Interviewer: The target is a DUF1707 domain-containing protein from Synechococcaceae cyanobacterium SM2_3_1.

Target sequence: MDIASVRAIVDRALADGKLTAAEHDEIEAAILADGVVTVEEMELLESIAEQVRQGQIELIGPDGRPV

Starting nanobody: EVQLVESGGGLVQPGGSLRLSCAASGRTFSVNAMAWFRQAPGQEREFVAGIIFRDDSTLYADSVRGRFTNSRDNSKNTLYLQMNSLRAEDTAVYYCAAGIYSIPPALSHIGVYLYWGQGTLVTVSS

Designer: Every structure and binding outcome here is computationally predicted, not measured.

Interviewer: The first trial edits the nanobody with Tyr101Leu/Tyr113Glu. What happens?

Designer: Predicted binding is greatly reduced, so the starting design remains the parent. In its CDR3 loop, Tyr101 lies against target His24 and Leu45 and hydrogen-bonds to the Leu45 backbone, while the backbone of binder Tyr113 bonds to target Arg53. The variant cannot be placed reliably, so neither edit can be singled out.

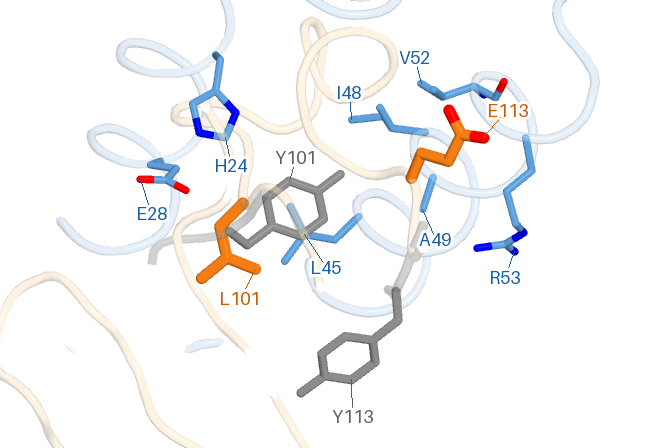
Tyr101Leu/Tyr113Glu overlaid on the parent's pose near target His24, Leu45 and Arg53, with old side chains gray, new ones orange and target residues blue. Throughout, dashed lines are the polar contacts of just the one model drawn; the discussion ignores those that don't recur across predictions.

Interviewer: What about Ile100Arg/Tyr101Pro?

Designer: That is a poorer predicted binder. Arg100 still touches target His24 and Leu59 and adds Ala21, but loses the backbone hydrogen bond to His24. Pro101 only grazes the target, and both it and binder Ile103 are out of contact with target Leu45. Losing the ring may matter, though the edits aren't separated.

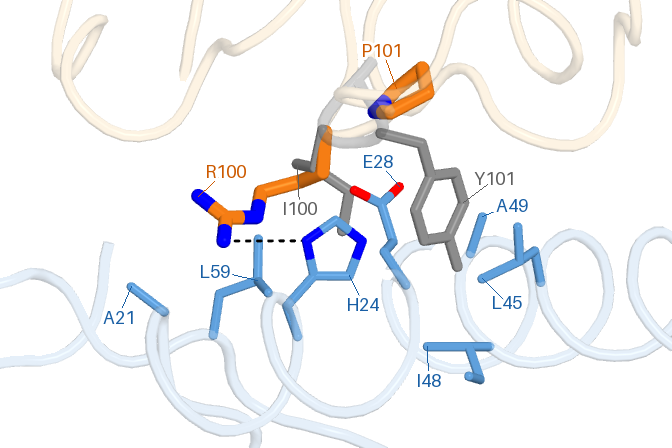
Ile100Arg/Tyr101Pro with target Ala21, His24, Leu45 and Leu59.

Interviewer: How does Ile100Met/His109Arg fare?

Designer: Predicted binding is improved, and this becomes the parent. Met100 keeps isoleucine's contacts with target His24 and Leu59. Arg109 stays against target Met42 and replaces histidine's hydrogen bond to Glu46 with a salt bridge. A long, positive side chain plausibly suits that acidic spot on the helix, but either edit could contribute.

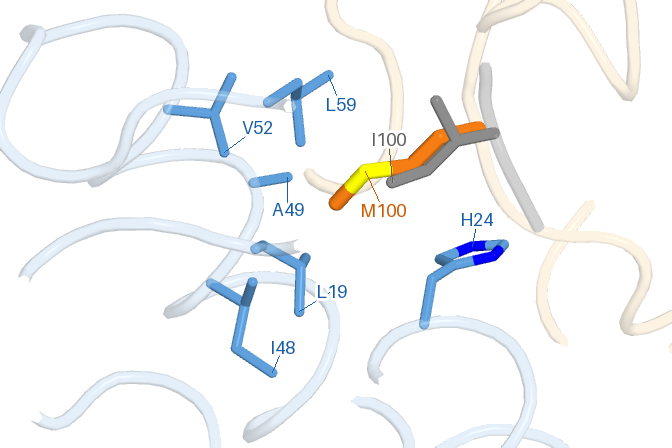
Ile100Met with target Leu19, His24 and Leu59.

Interviewer: And Ser30Met/Tyr101Phe?

Designer: The modelled interaction gets stronger, and both edits carry forward. In CDR1, Ser30 hardly reaches the target, whereas Met30 rests on its His24. Phe101 gives up the hydrogen bond to target Leu45 but keeps the ring contacts and adds Ile48. Binder Met100 also gains target Leu19, so the pair may work by burying more nonpolar surface.

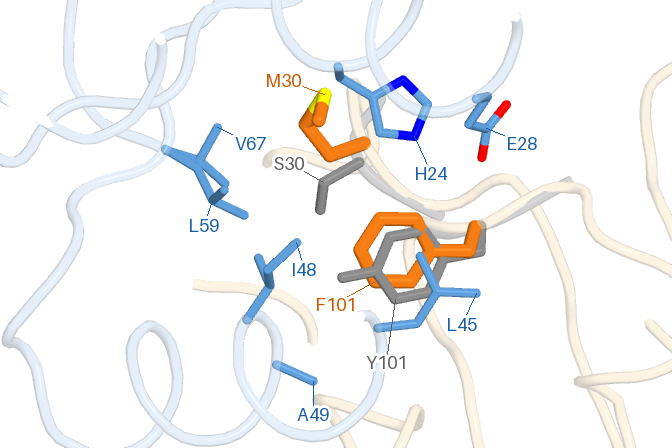
Ser30Met/Tyr101Phe with target His24, Leu45, Ile48 and Val67.

Interviewer: What does Ala106Val/Gly111Arg do?

Designer: It leaves predicted binding essentially unchanged, and the parent stays. Valine touches target Met42 as alanine does. Arg111 keeps the backbone hydrogen bond to target Arg53 and reaches Glu46, but also brings its positive charge near Arg53, which may cancel any benefit.

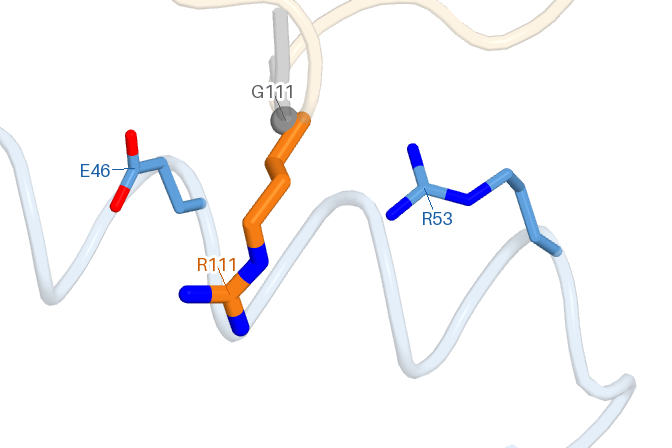
Gly111Arg with target Glu46 and Arg53.

Interviewer: What comes of Phe29Ser, in CDR1?

Designer: It gives a better predicted binder, which becomes the parent. Phe29 touches Gly61 and Pro62 in a target loop, while serine keeps only Pro62. However, neighbouring binder Met30 gains target Ala21, Gly61 and Val67. Removing the bulky ring seems to let the methionine settle in.

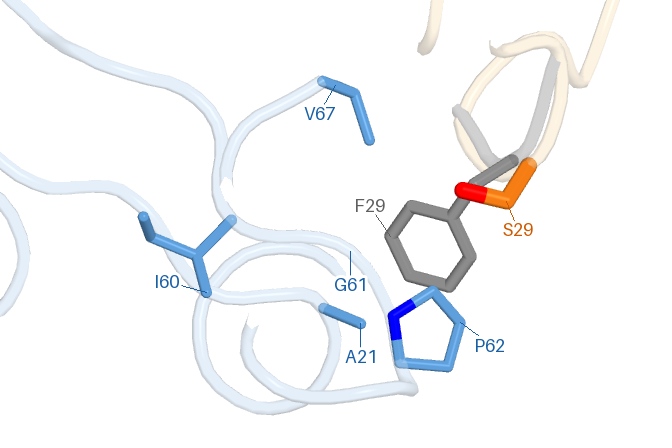
Phe29Ser with target Ala21, Gly61, Pro62 and Val67.

Interviewer: Back in CDR3, how about Ile103Lys?

Designer: The modelled interaction gets much weaker. Ile103 sits against target Glu28 and a hydrophobic patch of Leu32, Val37 and Leu45. Lysine touches target Glu28 and Ile31 and bonds to the Glu28 backbone, but abandons all three patch residues. A charged tip appears a poor exchange for that nonpolar fit.

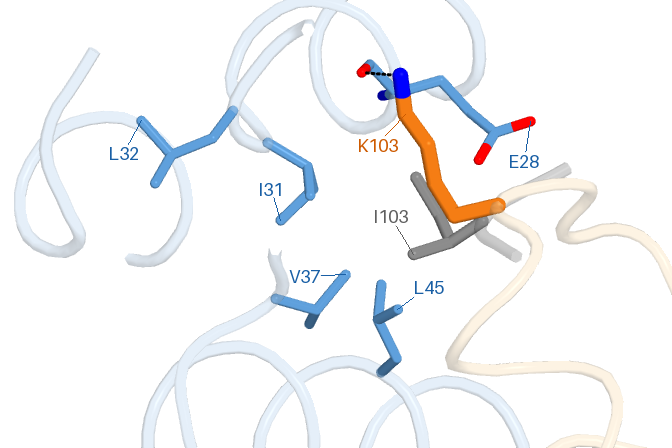
Ile103Lys with target Glu28, Ile31, Leu32, Val37 and Leu45.

Interviewer: And Gly111Lys?

Designer: Predicted binding is about the same, so glycine stays. Lysine preserves the backbone bond to target Arg53 and adds contact with Glu46, while binder Ala106 loses target Met42. The gain and loss may balance.

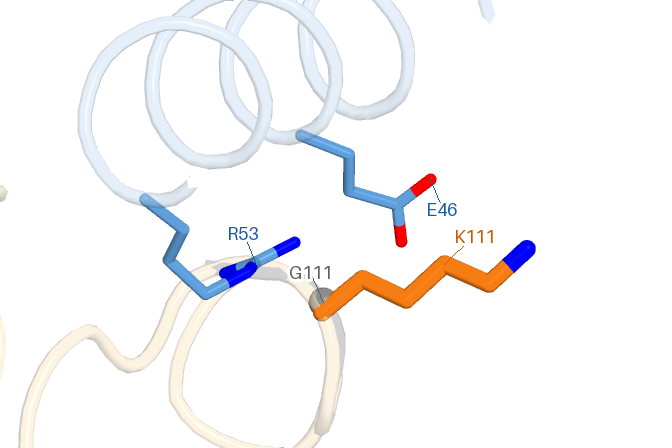
Gly111Lys with target Glu46 and Arg53.

Interviewer: What happens with Arg27Ala?

Designer: The modelled interaction holds steady, and the edit isn't kept. In CDR1, alanine loses arginine's hydrogen bond to the backbone of target Pro66 but still touches Val67. That bond, at the end of the target chain, apparently contributes little.

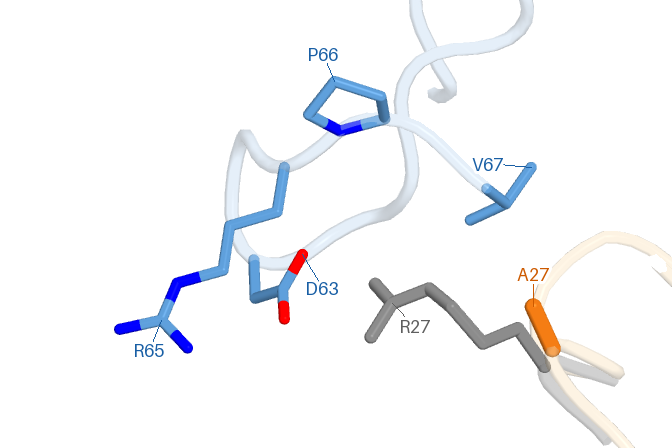
Arg27Ala with target Asp63, Arg65, Pro66 and Val67.

Interviewer: Phe101Tyr restores a starting residue. With what result?

Designer: Predicted binding is effectively unchanged, and the parent keeps phenylalanine. Tyrosine regains the hydrogen bond to the target's Leu45 backbone and loses Ile48. Either ring serves, which hints that Met30 drove the earlier paired gain, although the parent has since changed at position 29.

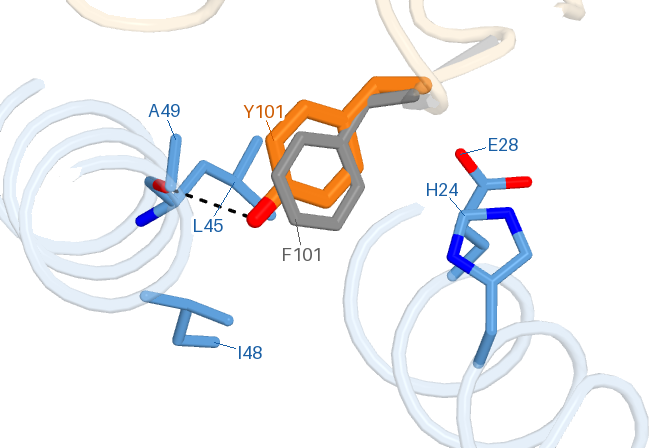
Phe101Tyr with target His24, Glu28, Leu45 and Ile48.

Interviewer: How does Met100Ile/Ser102Asn compare?

Designer: It is about level in predicted binding, so the parent stands. Isoleucine loses target Leu19 but keeps His24 and Leu59. Binder residue 102 bonds to target Glu28 through its own backbone, which asparagine can do as serine does. The result suggests, without isolating it, that Arg109 mattered more than Met100 earlier.

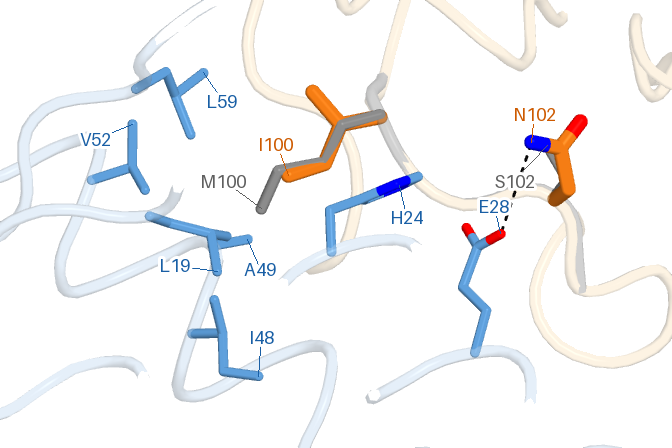
Met100Ile/Ser102Asn with target Leu19, His24, Glu28 and Leu59.

Interviewer: What about Ile103Ala/Leu114Tyr?

Designer: This is a far poorer predicted binder. Alanine makes a backbone hydrogen bond to target Glu28 but no longer reaches Leu32, Val37 or Leu45. Tyr114 retains leucine's contacts with target Ala49 and Val52 and adds Leu59. Given the lysine result at 103, the vacated patch is the likelier cause, though tyrosine may share the blame.

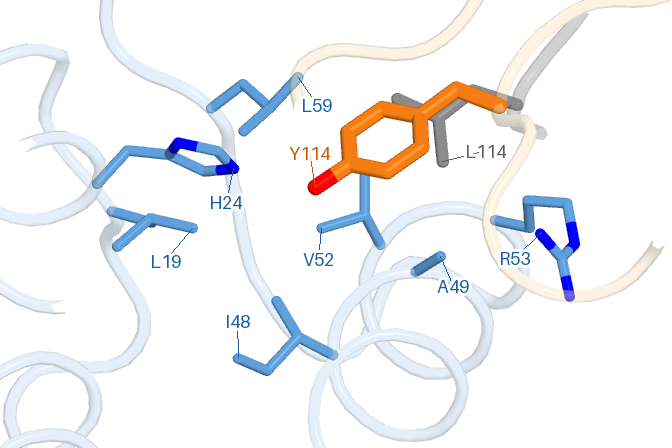
Leu114Tyr with target Ala49, Val52 and Leu59.

Interviewer: And Met30Tyr/Met100Tyr?

Designer: Predicted binding is reduced. Tyr30 keeps target Val67 and picks up Leu59, but loses Ala21, His24 and Gly61. Tyr100 retains methionine's contacts. Rigid rings may fit this region less well than flexible methionines, with the visible losses falling at position 30.

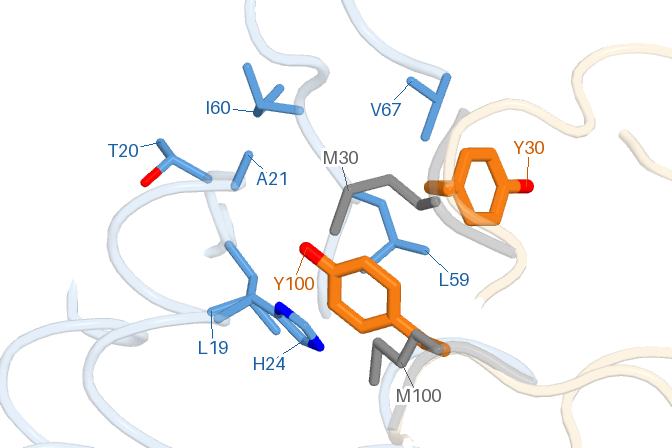
Met30Tyr/Met100Tyr with target Ala21, His24, Leu59 and Val67.

Interviewer: What does Gly111Ser do?

Designer: The modelled interaction gets weaker. Serine keeps the backbone bond to target Arg53 and touches Glu46, while binder Arg109 loses its close packing against that glutamate. Serine may disturb the pairing without offering the compensating positive charge of lysine or arginine.

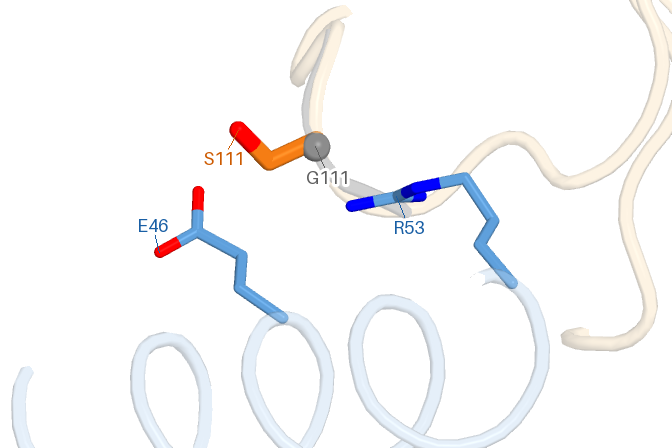
Gly111Ser with target Glu46 and Arg53.

Interviewer: How does Tyr113Thr turn out?

Designer: Predicted binding is sharply reduced, although the backbone bond to target Arg53 survives. Elsewhere, binder Ile103 trades target Val37 for Ile31, and binder Arg109 sits less snugly on target Glu46. The edited residue's own contacts don't explain the drop; perhaps tyrosine supports the shape of CDR3.

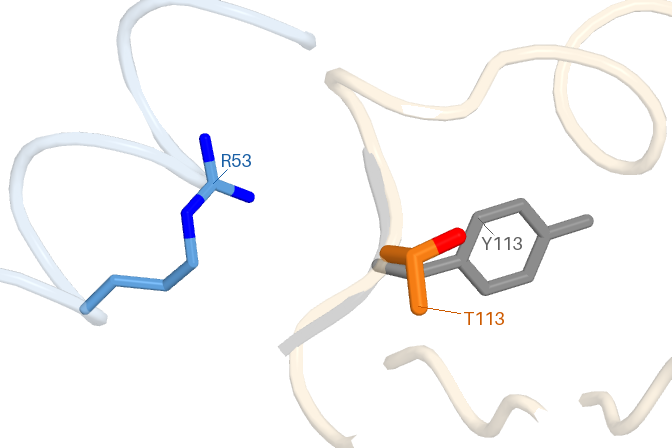
Tyr113Thr with target Arg53.

Interviewer: And Met100Trp?

Designer: It makes a much poorer predicted binder. Tryptophan holds target His24 and Leu59 but loses Leu19, and binder Met30 comes away from target Ala21 and His24. The parent's two methionines share His24, so a large ring at one position probably crowds the other.

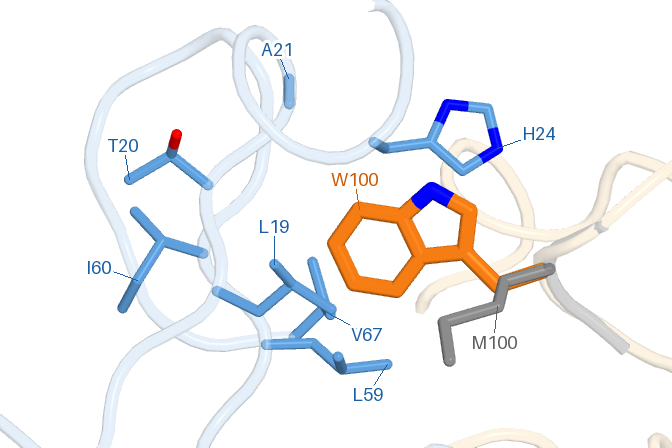
Met100Trp with target Leu19, Ala21, His24 and Leu59.

Interviewer: What follows from Ala106Trp?

Designer: The modelled interaction becomes far weaker. Alanine touches only target Met42, while tryptophan also reaches Ile31, Val37, Glu41 and Leu45. But binder Pro105 loses target Val37, and binder Val112 loses target Leu45. The ring seems to win its contacts by displacing residues that already fit.

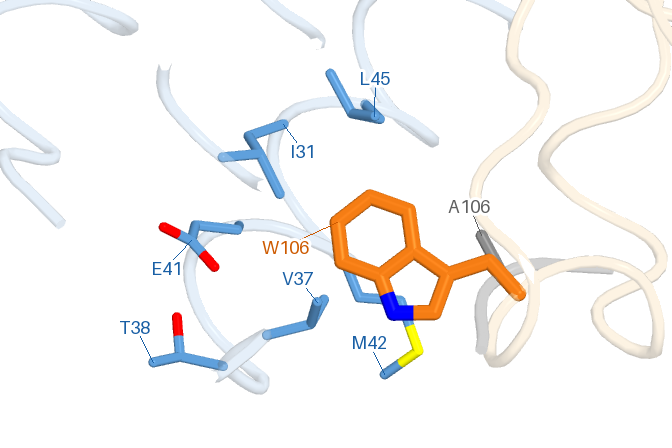
Ala106Trp with target Val37, Glu41, Met42 and Leu45.

Interviewer: How about Gly111Val?

Designer: Predicted binding is greatly reduced. Glycine's backbone bonds to target Arg53, but the variant has no dependable pose for comparison. Valine branches close to the backbone and may strain the loop in a way that lysine and arginine, both flexible near their bases, do not.

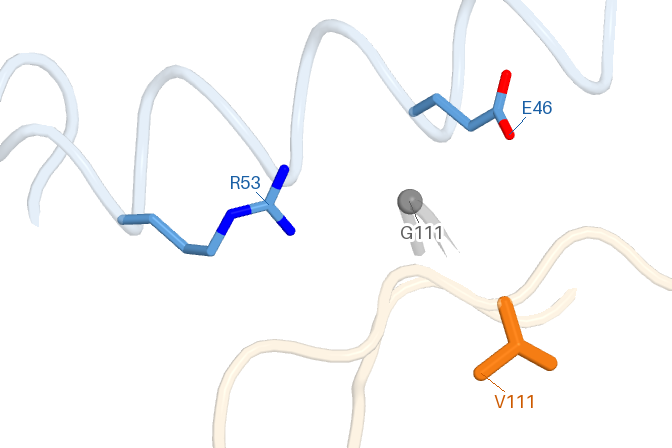
Gly111Val overlaid on the parent's pose near target Glu46 and Arg53.

Interviewer: And Phe101Leu/Tyr115Phe?

Designer: The modelled interaction is much weaker. Leu101 merely brushes target His24 and Glu28 and loses Leu45 and Ile48. Binder Met30 and Met100 also lose interactions with target His24. Either ring at binder position 115 scarcely meets target Leu59, so the missing aromatic at 101 is the likelier cause, though it isn't isolated.

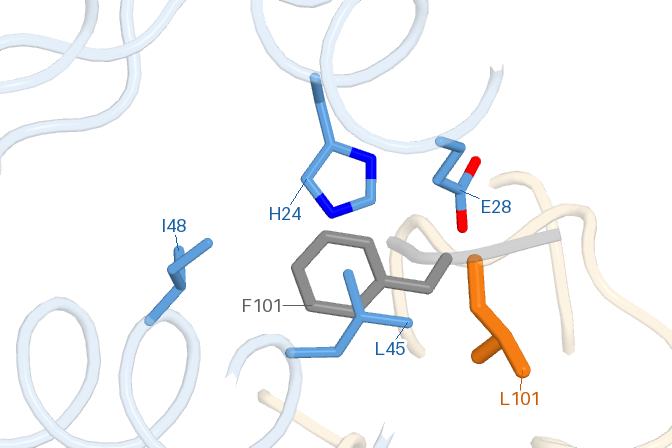
Phe101Leu with target His24, Glu28, Leu45 and Ile48.

Interviewer: Which design is best overall?

Designer: The parent carrying Phe29Ser/Ser30Met/Ile100Met/Tyr101Phe/His109Arg. It is a far better predicted binder than the start, with a confidently modelled interface.

Its sequence: EVQLVESGGGLVQPGGSLRLSCAASGRTSMVNAMAWFRQAPGQEREFVAGIIFRDDSTLYADSVRGRFTNSRDNSKNTLYLQMNSLRAEDTAVYYCAAGMFSIPPALSRIGVYLYWGQGTLVTVSS

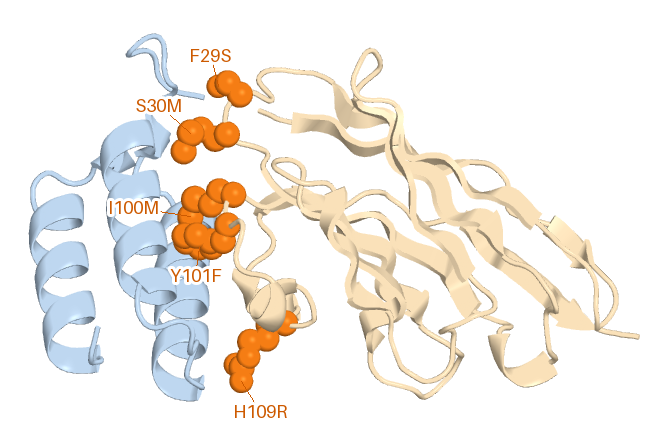
The whole final complex, with the target pale blue, the binder pale orange and the side chains that differ from the start as orange spheres.

Interviewer: What does this target want from a binder?

Designer: The predictions favor a CDR3 that lays well-fitted nonpolar side chains against the target's helices. That means isoleucine at 103 for target Leu32, Val37 and Leu45, phenylalanine or tyrosine at 101 for target His24 and Leu45, and methionine or isoleucine at 100 for target His24 and Leu59.

Around that core, they favor arginine at 109 opposite target Glu46, and a flexible methionine at 30 beside a small residue at 29. Binder positions 111 and 113 hold target Arg53 through their backbones, yet their side chains matter: 111 does best with glycine or a long, positive residue, and 113 with its tyrosine.

The predictions argue against tryptophan at 100 or 106, serine or valine at 111, threonine at 113 and lysine at 103. Paired edits also caution against shrinking 103 or removing the aromatic ring at 101. Extra contacts seem to help little when they dislodge a well-placed neighbour.